The target was a Rap1a/Tai family immunity protein from Rhizobium.

Target sequence: MKWLGLLVLTSLFPATACAFTGAELIQADKSFATGYVFGVVEYQTGVLDNDDPDFMKVRNCVINARMTAGTFYDVSVQYFRTHPKALTEPAFGGIIKAMKDMCQ

Starting antibody Fv, with the heavy chain (HC) and light chain (LC) each numbered sequentially: VH: EVQLVQSGAEVKKPGESLKISCKGSGYTNKVVFIGWVRQMPGKGLEWMGIILPNYNIIRYSPSFQGQVTISADKSITTAYLQWSSLKASDTAMYYCARLNGDDDEDELHWGQGTLVTVSS VL: DIVMTQTPLSSPVTLGQPASISCRSSQSLVFLLGRQRLYWLQQRPGQPPRLLIYEASNRASGVPDRFSGSGAGTDFTLKISRVEAEDVGVYYCMQGYDDSTTFGGGTKVEIK

This is the structural model for those sequences.
Amino acid sequence: MKWLGLLVLTSLFPATACAFTGAELIQADKSFATGYVFGVVEYQTGVLDNDDPDFMKVRNCVINARMTAGTFYDVSVQYFRTHPKALTEPAFGGIIKAMKDMCQ
Amino acid sequence: EVQLVQSGAEVKKPGESLKISCKGSGYTNKVVFIGWVRQMPGKGLEWMGIILPNYNIIRYSPSFQGQVTISADKSITTAYLQWSSLKASDTAMYYCARLNGDDDEDELHWGQGTLVTVSS
Amino acid sequence: DIVMTQTPLSSPVTLGQPASISCRSSQSLVFLLGRQRLYWLQQRPGQPPRLLIYEASNRASGVPDRFSGSGAGTDFTLKISRVEAEDVGVYYCMQGYDDSTTFGGGTKVEIK
Repeated sequence: MKWLGLLVLTSLFPATACAFTGAELIQADKSFATGYVFGVVEYQTGVLDNDDPDFMKVRNCVINARMTAGTFYDVSVQYFRTHPKALTEPAFGGIIKAMKDMCQ
Repeated sequence: EVQLVQSGAEVKKPGESLKISCKGSGYTNKVVFIGWVRQMPGKGLEWMGIILPNYNIIRYSPSFQGQVTISADKSITTAYLQWSSLKASDTAMYYCARLNGDDDEDELHWGQGTLVTVSS
Repeated sequence: DIVMTQTPLSSPVTLGQPASISCRSSQSLVFLLGRQRLYWLQQRPGQPPRLLIYEASNRASGVPDRFSGSGAGTDFTLKISRVEAEDVGVYYCMQGYDDSTTFGGGTKVEIK
């Protein structure tokens, strides 16, 4: 009966594809989370938008900050701790906002 | 212009405490990395650790973990290096450095150095 | 820690002649966008260090064009095309790749 109840509950709700959240990032193994943060930063700095000077300014700031992957992680964690809304949102979005906040 | 101004030379005895400072100015962004470097007489450069004052992030070189304390006063962008109990082997020149630049600045700036002499 | 091995330890050079300094890291220093986390510093006698070259090959502001940096990954070279009297001092390579920044042992450049 317990097993049937669990199956029925899961079938009654729409399957939600949730991105890895800011809260999950903070609670994750640090080595894994540092790699995740670095991957997002690498994506953010690899994208070009020559028509958006503010975007390019942030990108250049992040590249020139001379931070390590570990420091990108620490800055991102501090952003999540000071912006609780980001904890329930996709982690990559919060990481991108953390880099913008750092470079302003 | 980015400037790093260090406190003056110190002459101390073994067992005494000491806190030296590095005051930065001319910064144009929130990201400021201040590192500390030791140079013993006639020797090369040794990395001691860094601080990111606006985030209170501190990282020590393994050789210096537990040997010194790095701190900062983020309201005036001053970084500090301190010893609770000096040893004669702490006799050295100590430099601070800003490790990162802005779009319009050089990557790395150095303070003038603080000579610390520890002798009986 | 990333080990930085610098050669030679001493480079006595006739005024006006070239000098070449090698730096080798124990692992690749390639970082974001293929940028090299390798720096060259000059320390003149009695002075603090100053930045000469950043990201392996870019001259810092005010550095004469007789200084050039090259290399990638683990092997890097600093060249002085014509050594002048003001170039006397110790040159260090420095890695900015990880949290435990490390330096080469230094190369003393002097006029013989």

All structures and outcomes described here were computed predictions, and none was measured.

## Design 1: HC F33L

HC F33, in CDR-H1, rested against target M67 and was replaced with leucine. Predicted affinity was higher, and this design became the parent sequence. Leucine kept the M67 contact, while HC E107 and LC Y39 gained packing against target R66. The smaller hydrophobic side chain may have let the surrounding binder residues settle closer to this target loop.

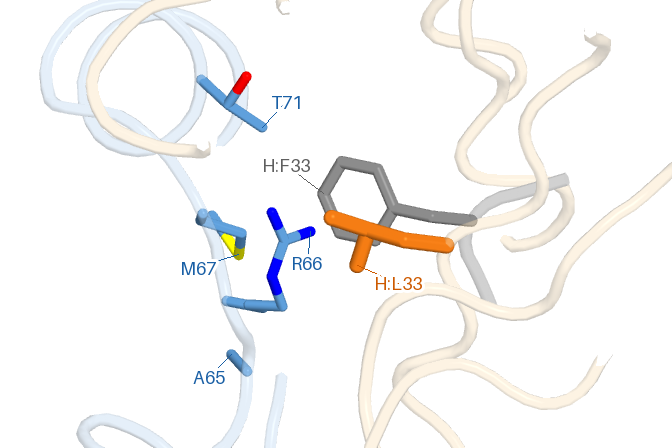
HC F33L with target A65, R66, M67 and T71, showing the old side chain in gray, the new one in orange and target residues in blue. Each close-up shows one of several predicted models, with close polar atoms joined by dashes; some don't hold up in repeat predictions, and the text doesn't count them.

## Design 2: HC I57H

Histidine replaced HC I57, a CDR-H2 residue that lay against D74 and V75 on a target helix. The design came out behind in the prediction and was set aside. Histidine formed a hydrogen bond to D74 but gave up the original packing, and HC L52 lost contact with target T71. The polar bond apparently did not compensate for the lost nonpolar fit.

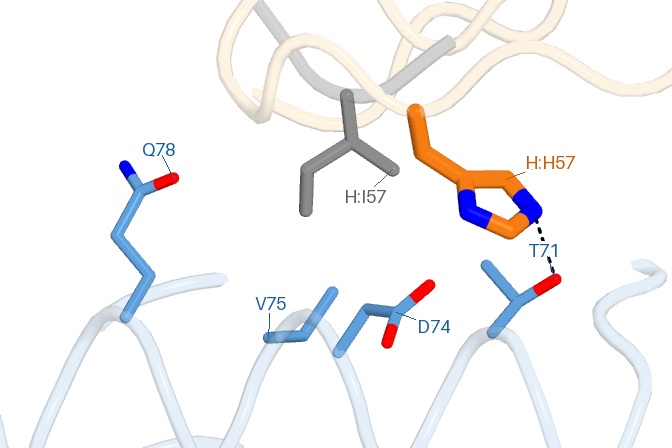
HC I57H beside target T71, D74, V75 and Q78.

## Design 3: HC I57Y

The same isoleucine, in contact with target D74 and V75, was next changed to tyrosine. Predicted binding was far weaker, and isoleucine was retained. The complex could not be modelled reliably, so no new contacts could be assigned. Together with the histidine result, this suggested that an aromatic ring fitted poorly against this part of the helix.

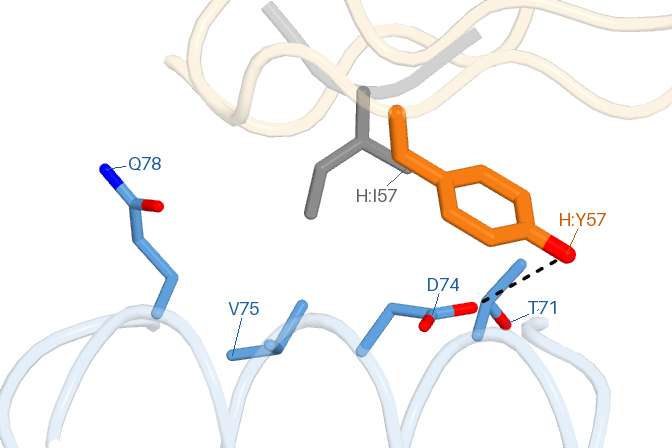
HC I57Y with target T71, D74, V75 and Q78.

## Design 4: LC D98E

LC D98, in CDR-L3, only grazed target T68 and was lengthened to glutamate. Predicted affinity was essentially unchanged, and the parent sequence was kept. Glutamate made the same marginal contact, probably because it preserved the charge at a peripheral position. A salt bridge appeared between LC E55 and target R66 without evident benefit.

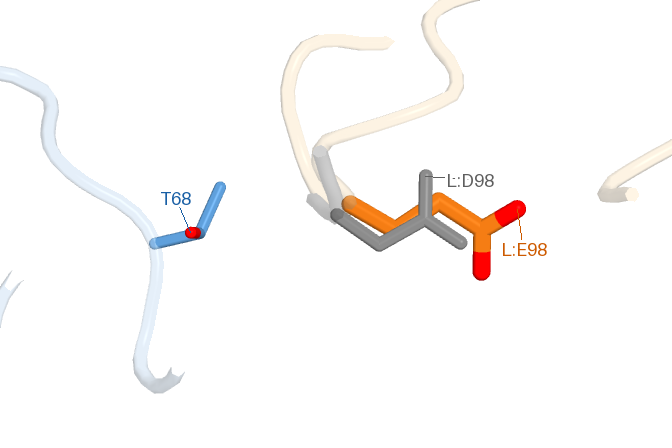
LC D98E near target T68.

## Design 5: LC Y39N

Asparagine was substituted for LC Y39, a CDR-L1 residue that packed against target R66 and hydrogen-bonded to it. The substitution was predicted to be harmless but was not carried forward. Asparagine made no lasting target contact, while new hydrogen bonds joined HC R59 to target T71 and HC N100 to the backbone of target A65. Either the tyrosine contributed little or these bonds offset its loss.

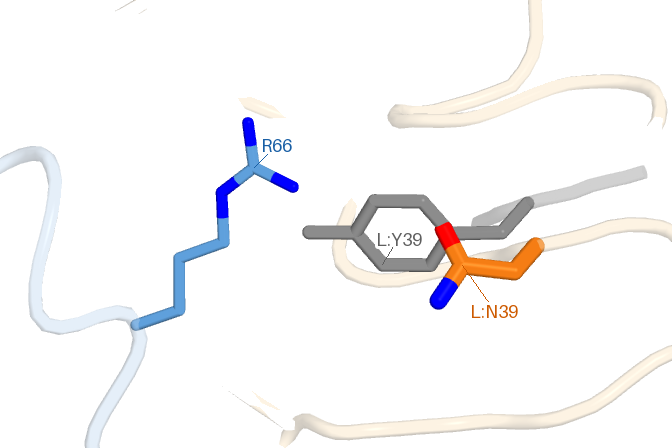
LC Y39N near target R66.

## Design 6: HC R59L

HC R59, in CDR-H2, formed a salt bridge with target D74, packed against target G70 and hydrogen-bonded to its backbone, while lying near the like charge of target K30. Its replacement with leucine was predicted to be very harmful and was discarded. No dependable binding arrangement emerged. Leucine can form neither polar interaction, which was a plausible cause.

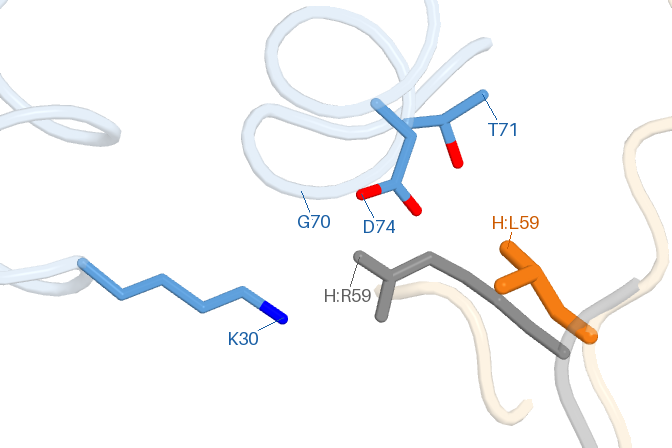
HC R59L with target K30, G70, T71 and D74.

## Design 7: HC R59H

Histidine was then tried in place of HC R59, the partner of target G70 and D74. This design came out level in the prediction, and arginine stayed. Histidine hydrogen-bonded to D74 and lost the G70 contacts, but also removed the like-charge pairing with target K30. The contrast with leucine suggested that a polar partner for D74 mattered more than a full positive charge.

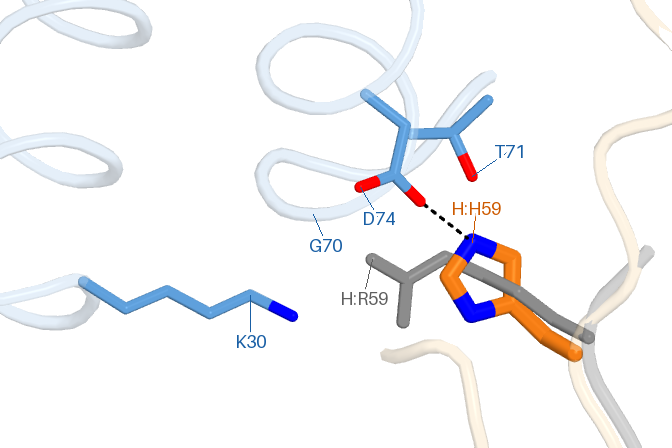
HC R59H beside target K30, G70, T71 and D74.

## Design 8: LC R37L

LC R37, in CDR-L1, lay along target R66 and donated a hydrogen bond to the backbone of target M67. Changing it to leucine lowered predicted affinity, so the parent sequence stood. Leucine had no persistent contact with the target. It was probably too short to reach the loop, and it lacked a donor for the backbone carbonyl.

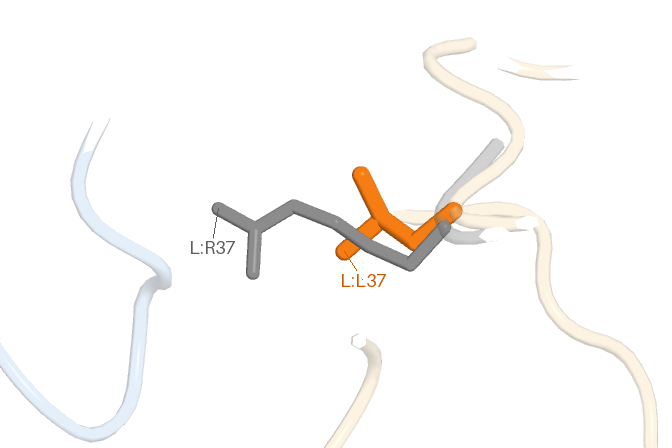
LC R37L, with the old binder superimposed on the new pose and no target residue close enough to draw.

## Design 9: LC F31Y

LC F31, which sat among target F38, T68 and F72, was changed to tyrosine. Predicted binding was about as strong as before, and phenylalanine was kept. Tyrosine still touched F38 and added a hydrogen bond to the backbone of target M67, but no longer packed against T68 or F72. The new bond may have roughly balanced the lost packing.

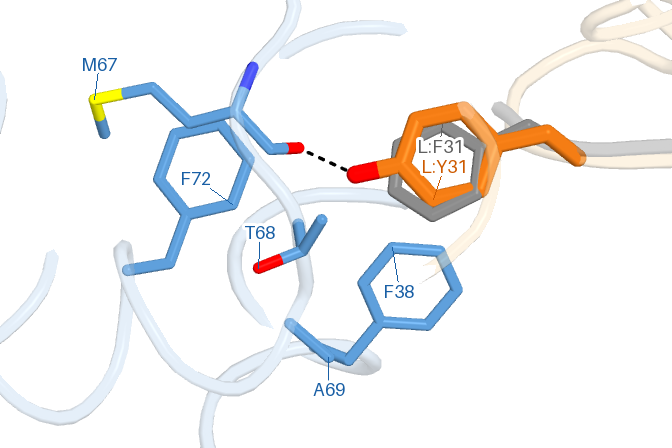
LC F31Y among target F38, M67, T68, A69 and F72.

## Design 10: LC D99S

Serine replaced LC D99, a CDR-L3 residue that both hydrogen-bonded to target T68 and packed against it. The substitution was expected to hurt binding and was not adopted. Serine only brushed T68, and no contacts changed elsewhere. The likely explanation was local, with the longer carboxylate side chain better placed to accept a hydrogen bond from the threonine.

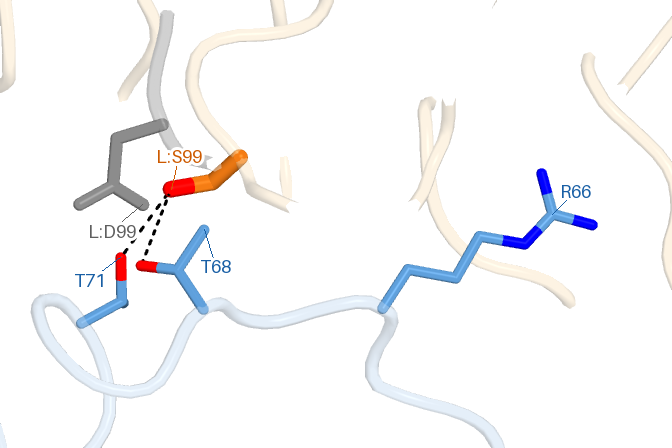
LC D99S with target R66, T68 and T71, the old binder superimposed on the new pose.

## Design 11: HC Y55K

HC Y55, in CDR-H2, was changed to lysine. The tyrosine had covered target V75, Q78 and M102, with hydrogen bonds to the M102 backbone and from its own backbone to Q78. Predicted affinity was similar, and the parent sequence was retained. Lysine kept the Q78 interactions and M102 packing, and formed a salt bridge with target D101. Its long aliphatic stem probably stood in for part of the ring, while the charge pair offset the lost V75 contact and M102 hydrogen bond.

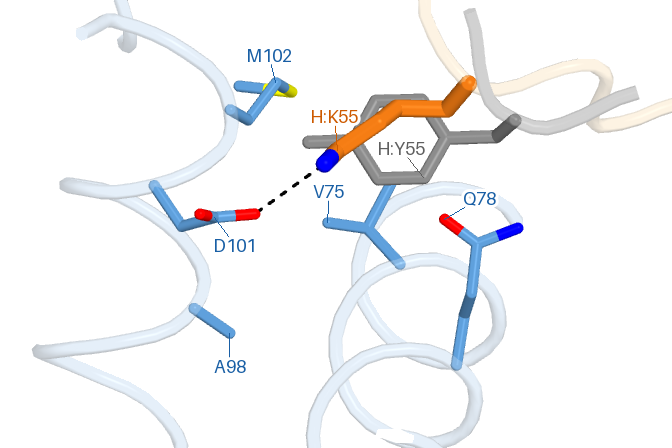
HC Y55K with target V75, Q78, A98, D101 and M102.

## Design 12: LC M94L

Leucine was substituted for LC M94, a CDR-L3 residue in only glancing contact with target R66. The change was predicted to be neutral and was not kept. Leucine was equally marginal and the other contacts were undisturbed, consistent with a conservative hydrophobic exchange at a position that contributed little directly.

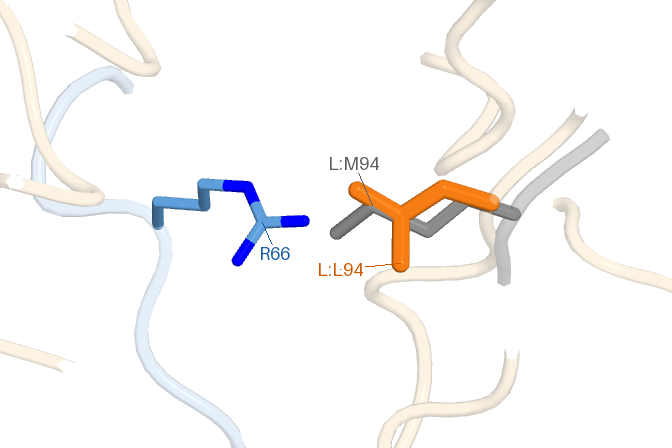
LC M94L near target R66.

## Design 13: LC L32Y

LC L32, in CDR-L1, nestled against target F38, E42 and F72 and was enlarged to tyrosine. Predicted binding was weaker, so leucine remained. Tyrosine touched F38 and E42 but not F72. In addition, LC F31 lost contact with F72, and LC R35 with target I63. The bulkier ring may have shifted CDR-L1, since reduced F72 packing had been tolerated in other designs and seemed an insufficient explanation.

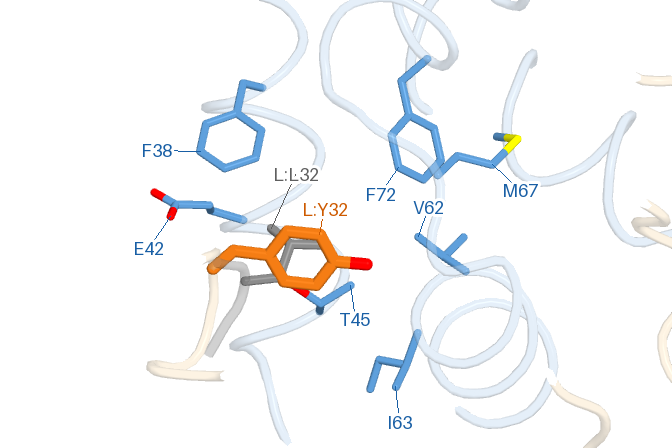
LC L32Y among target residues including F38, E42, T45, I63 and F72.

## Design 14: HC E107F

Phenylalanine replaced HC E107, a CDR-H3 residue that packed against target R66 and formed a salt bridge with it. The design came out ahead in the prediction and became the parent sequence, carrying HC F33L with it. Phenylalanine lay against R66, while HC D104 took over the salt bridge. HC N100 also gained packing against R66, and HC V31 against target A65. An aromatic ring offers arginine a broad surface, so R66 was probably better enclosed while still having an acidic partner.

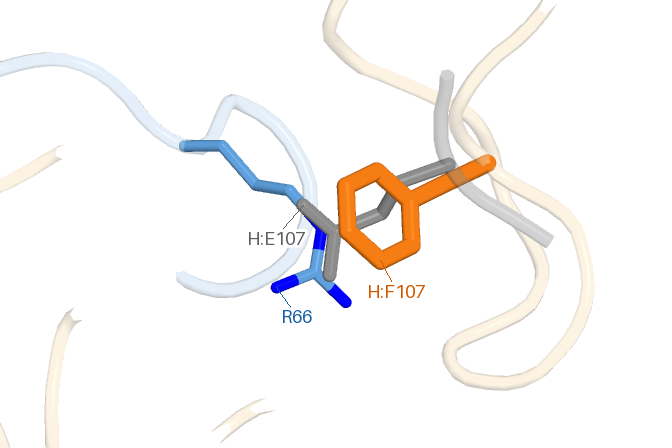
HC E107F beside target R66.

## Design 15: LC L32N

In the new parent sequence, LC L32 contacted target F38, V41, E42 and F72. Substitution with asparagine was predicted to be harmful, and leucine was retained. Asparagine kept F38 and E42 and hydrogen-bonded to target T45, but lost V41 and F72. Its neighbors LC F31 and LC L33 also lost packing, against target F72 and I63 respectively. With the tyrosine result, this pointed to a largely nonpolar site suited to a medium-sized aliphatic side chain.

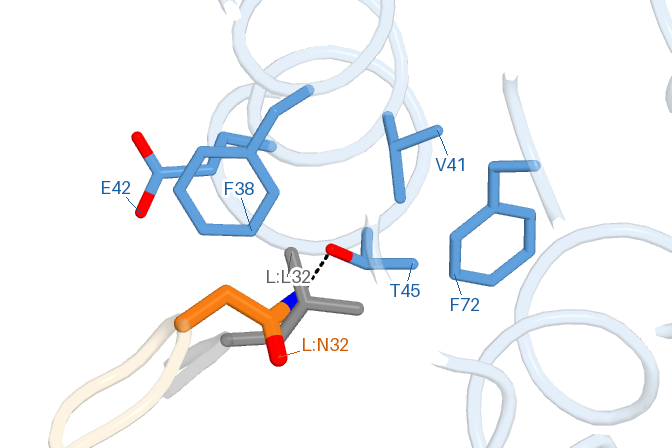
LC L32N with target F38, V41, E42, T45 and F72.

## Design 16: LC R37D

The charge of LC R37, which still lay along target R66 and bonded to the backbone of target M67, was reversed with aspartate. Predicted affinity was lower, and the substitution was dropped. Aspartate made no stable target contact, and the salt bridge between HC D104 and R66 disappeared. As with leucine, the loss of reach and of a hydrogen-bond donor was the likely cause, even though aspartate was opposite in charge to R66.

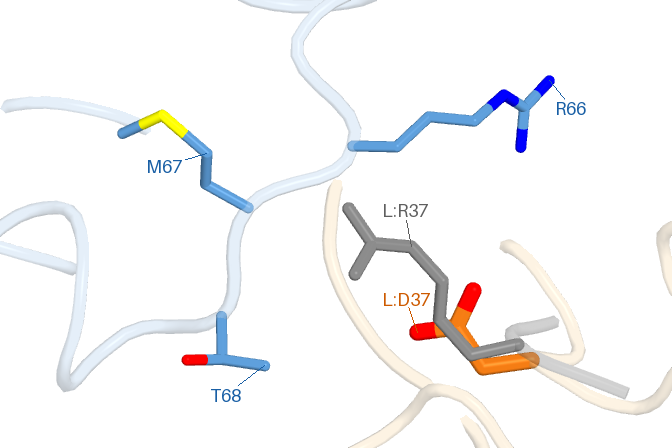
LC R37D with target R66, M67 and T68.

## Design 17: LC T101H

LC T101, in CDR-L3, had no consistent contact with the target and was changed to histidine. The substitution was predicted to be helpful and was carried forward. Histidine just reached target T68, and the backbone of LC L33 gained a hydrogen bond to target E42. A small adjustment of the light-chain loops was possible, but these contacts did not clearly explain the gain.

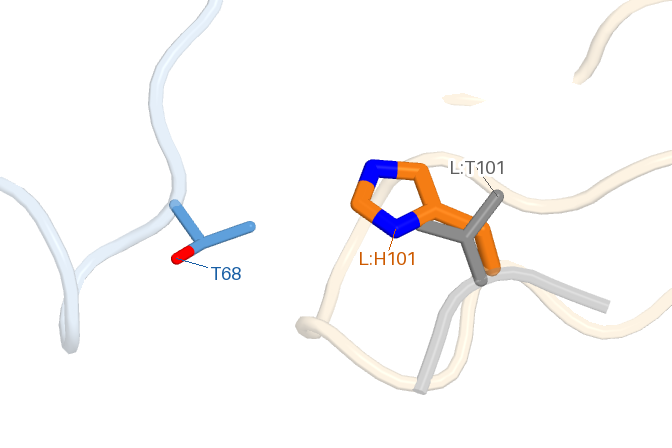
LC T101H near target T68.

## The final design and the preferences of the target

Design 17 was the best overall, combining HC F33L, HC E107F and LC T101H. Its predicted binding was far stronger than that of the starting design, and its interface was modelled with confidence.

Final sequence: VH: EVQLVQSGAEVKKPGESLKISCKGSGYTNKVVLIGWVRQMPGKGLEWMGIILPNYNIIRYSPSFQGQVTISADKSITTAYLQWSSLKASDTAMYYCARLNGDDDEDFLHWGQGTLVTVSS VL: DIVMTQTPLSSPVTLGQPASISCRSSQSLVFLLGRQRLYWLQQRPGQPPRLLIYEASNRASGVPDRFSGSGAGTDFTLKISRVEAEDVGVYYCMQGYDDSHTFGGGTKVEIK

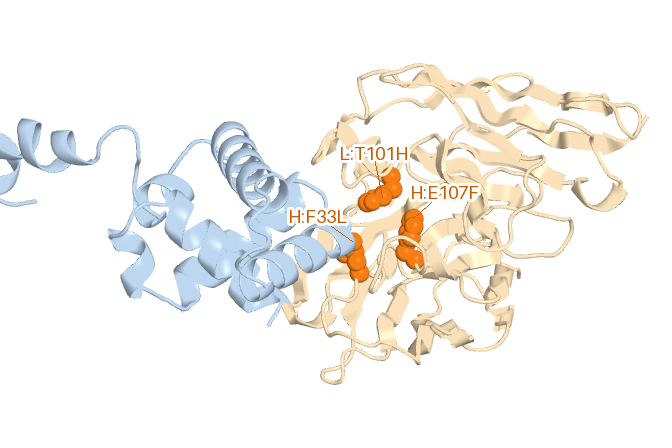
The final complex, with the target in pale blue, the binder in pale orange and side chains that differ from the start as orange spheres.

Around the target loop from R66 to T68, the predictions favored close packing combined with specific polar bonds. Leucine was preferred to phenylalanine at HC 33, against target M67. Phenylalanine was preferred to glutamate at HC 107, against target R66, with HC D104 and LC E55 supplying the salt bridges in the final model. LC 37 called for a long hydrogen-bond donor such as arginine to reach the M67 backbone, and LC 99 for an acceptor such as aspartate to meet T68. Histidine was favored at LC 101 for less certain reasons.

On the target helices, the predictions favored aliphatic side chains at LC 32, against F38 and V41, and at HC 57, against D74 and V75. They also favored a polar partner for target D74 at HC 59, where arginine and histidine both served. LC 31 accepted either phenylalanine or tyrosine, and HC 55 either tyrosine or lysine, while LC 39, LC 94 and LC 98 each tolerated the one substitution tried.

The changes to avoid, according to the predictions, were rings at HC 57, a bulky or small polar residue at LC 32, a nonpolar residue at HC 59, and shorter side chains at LC 37 or LC 99. At HC 57 and LC 32, a new hydrogen bond was not expected to repay the hydrophobic packing it replaced.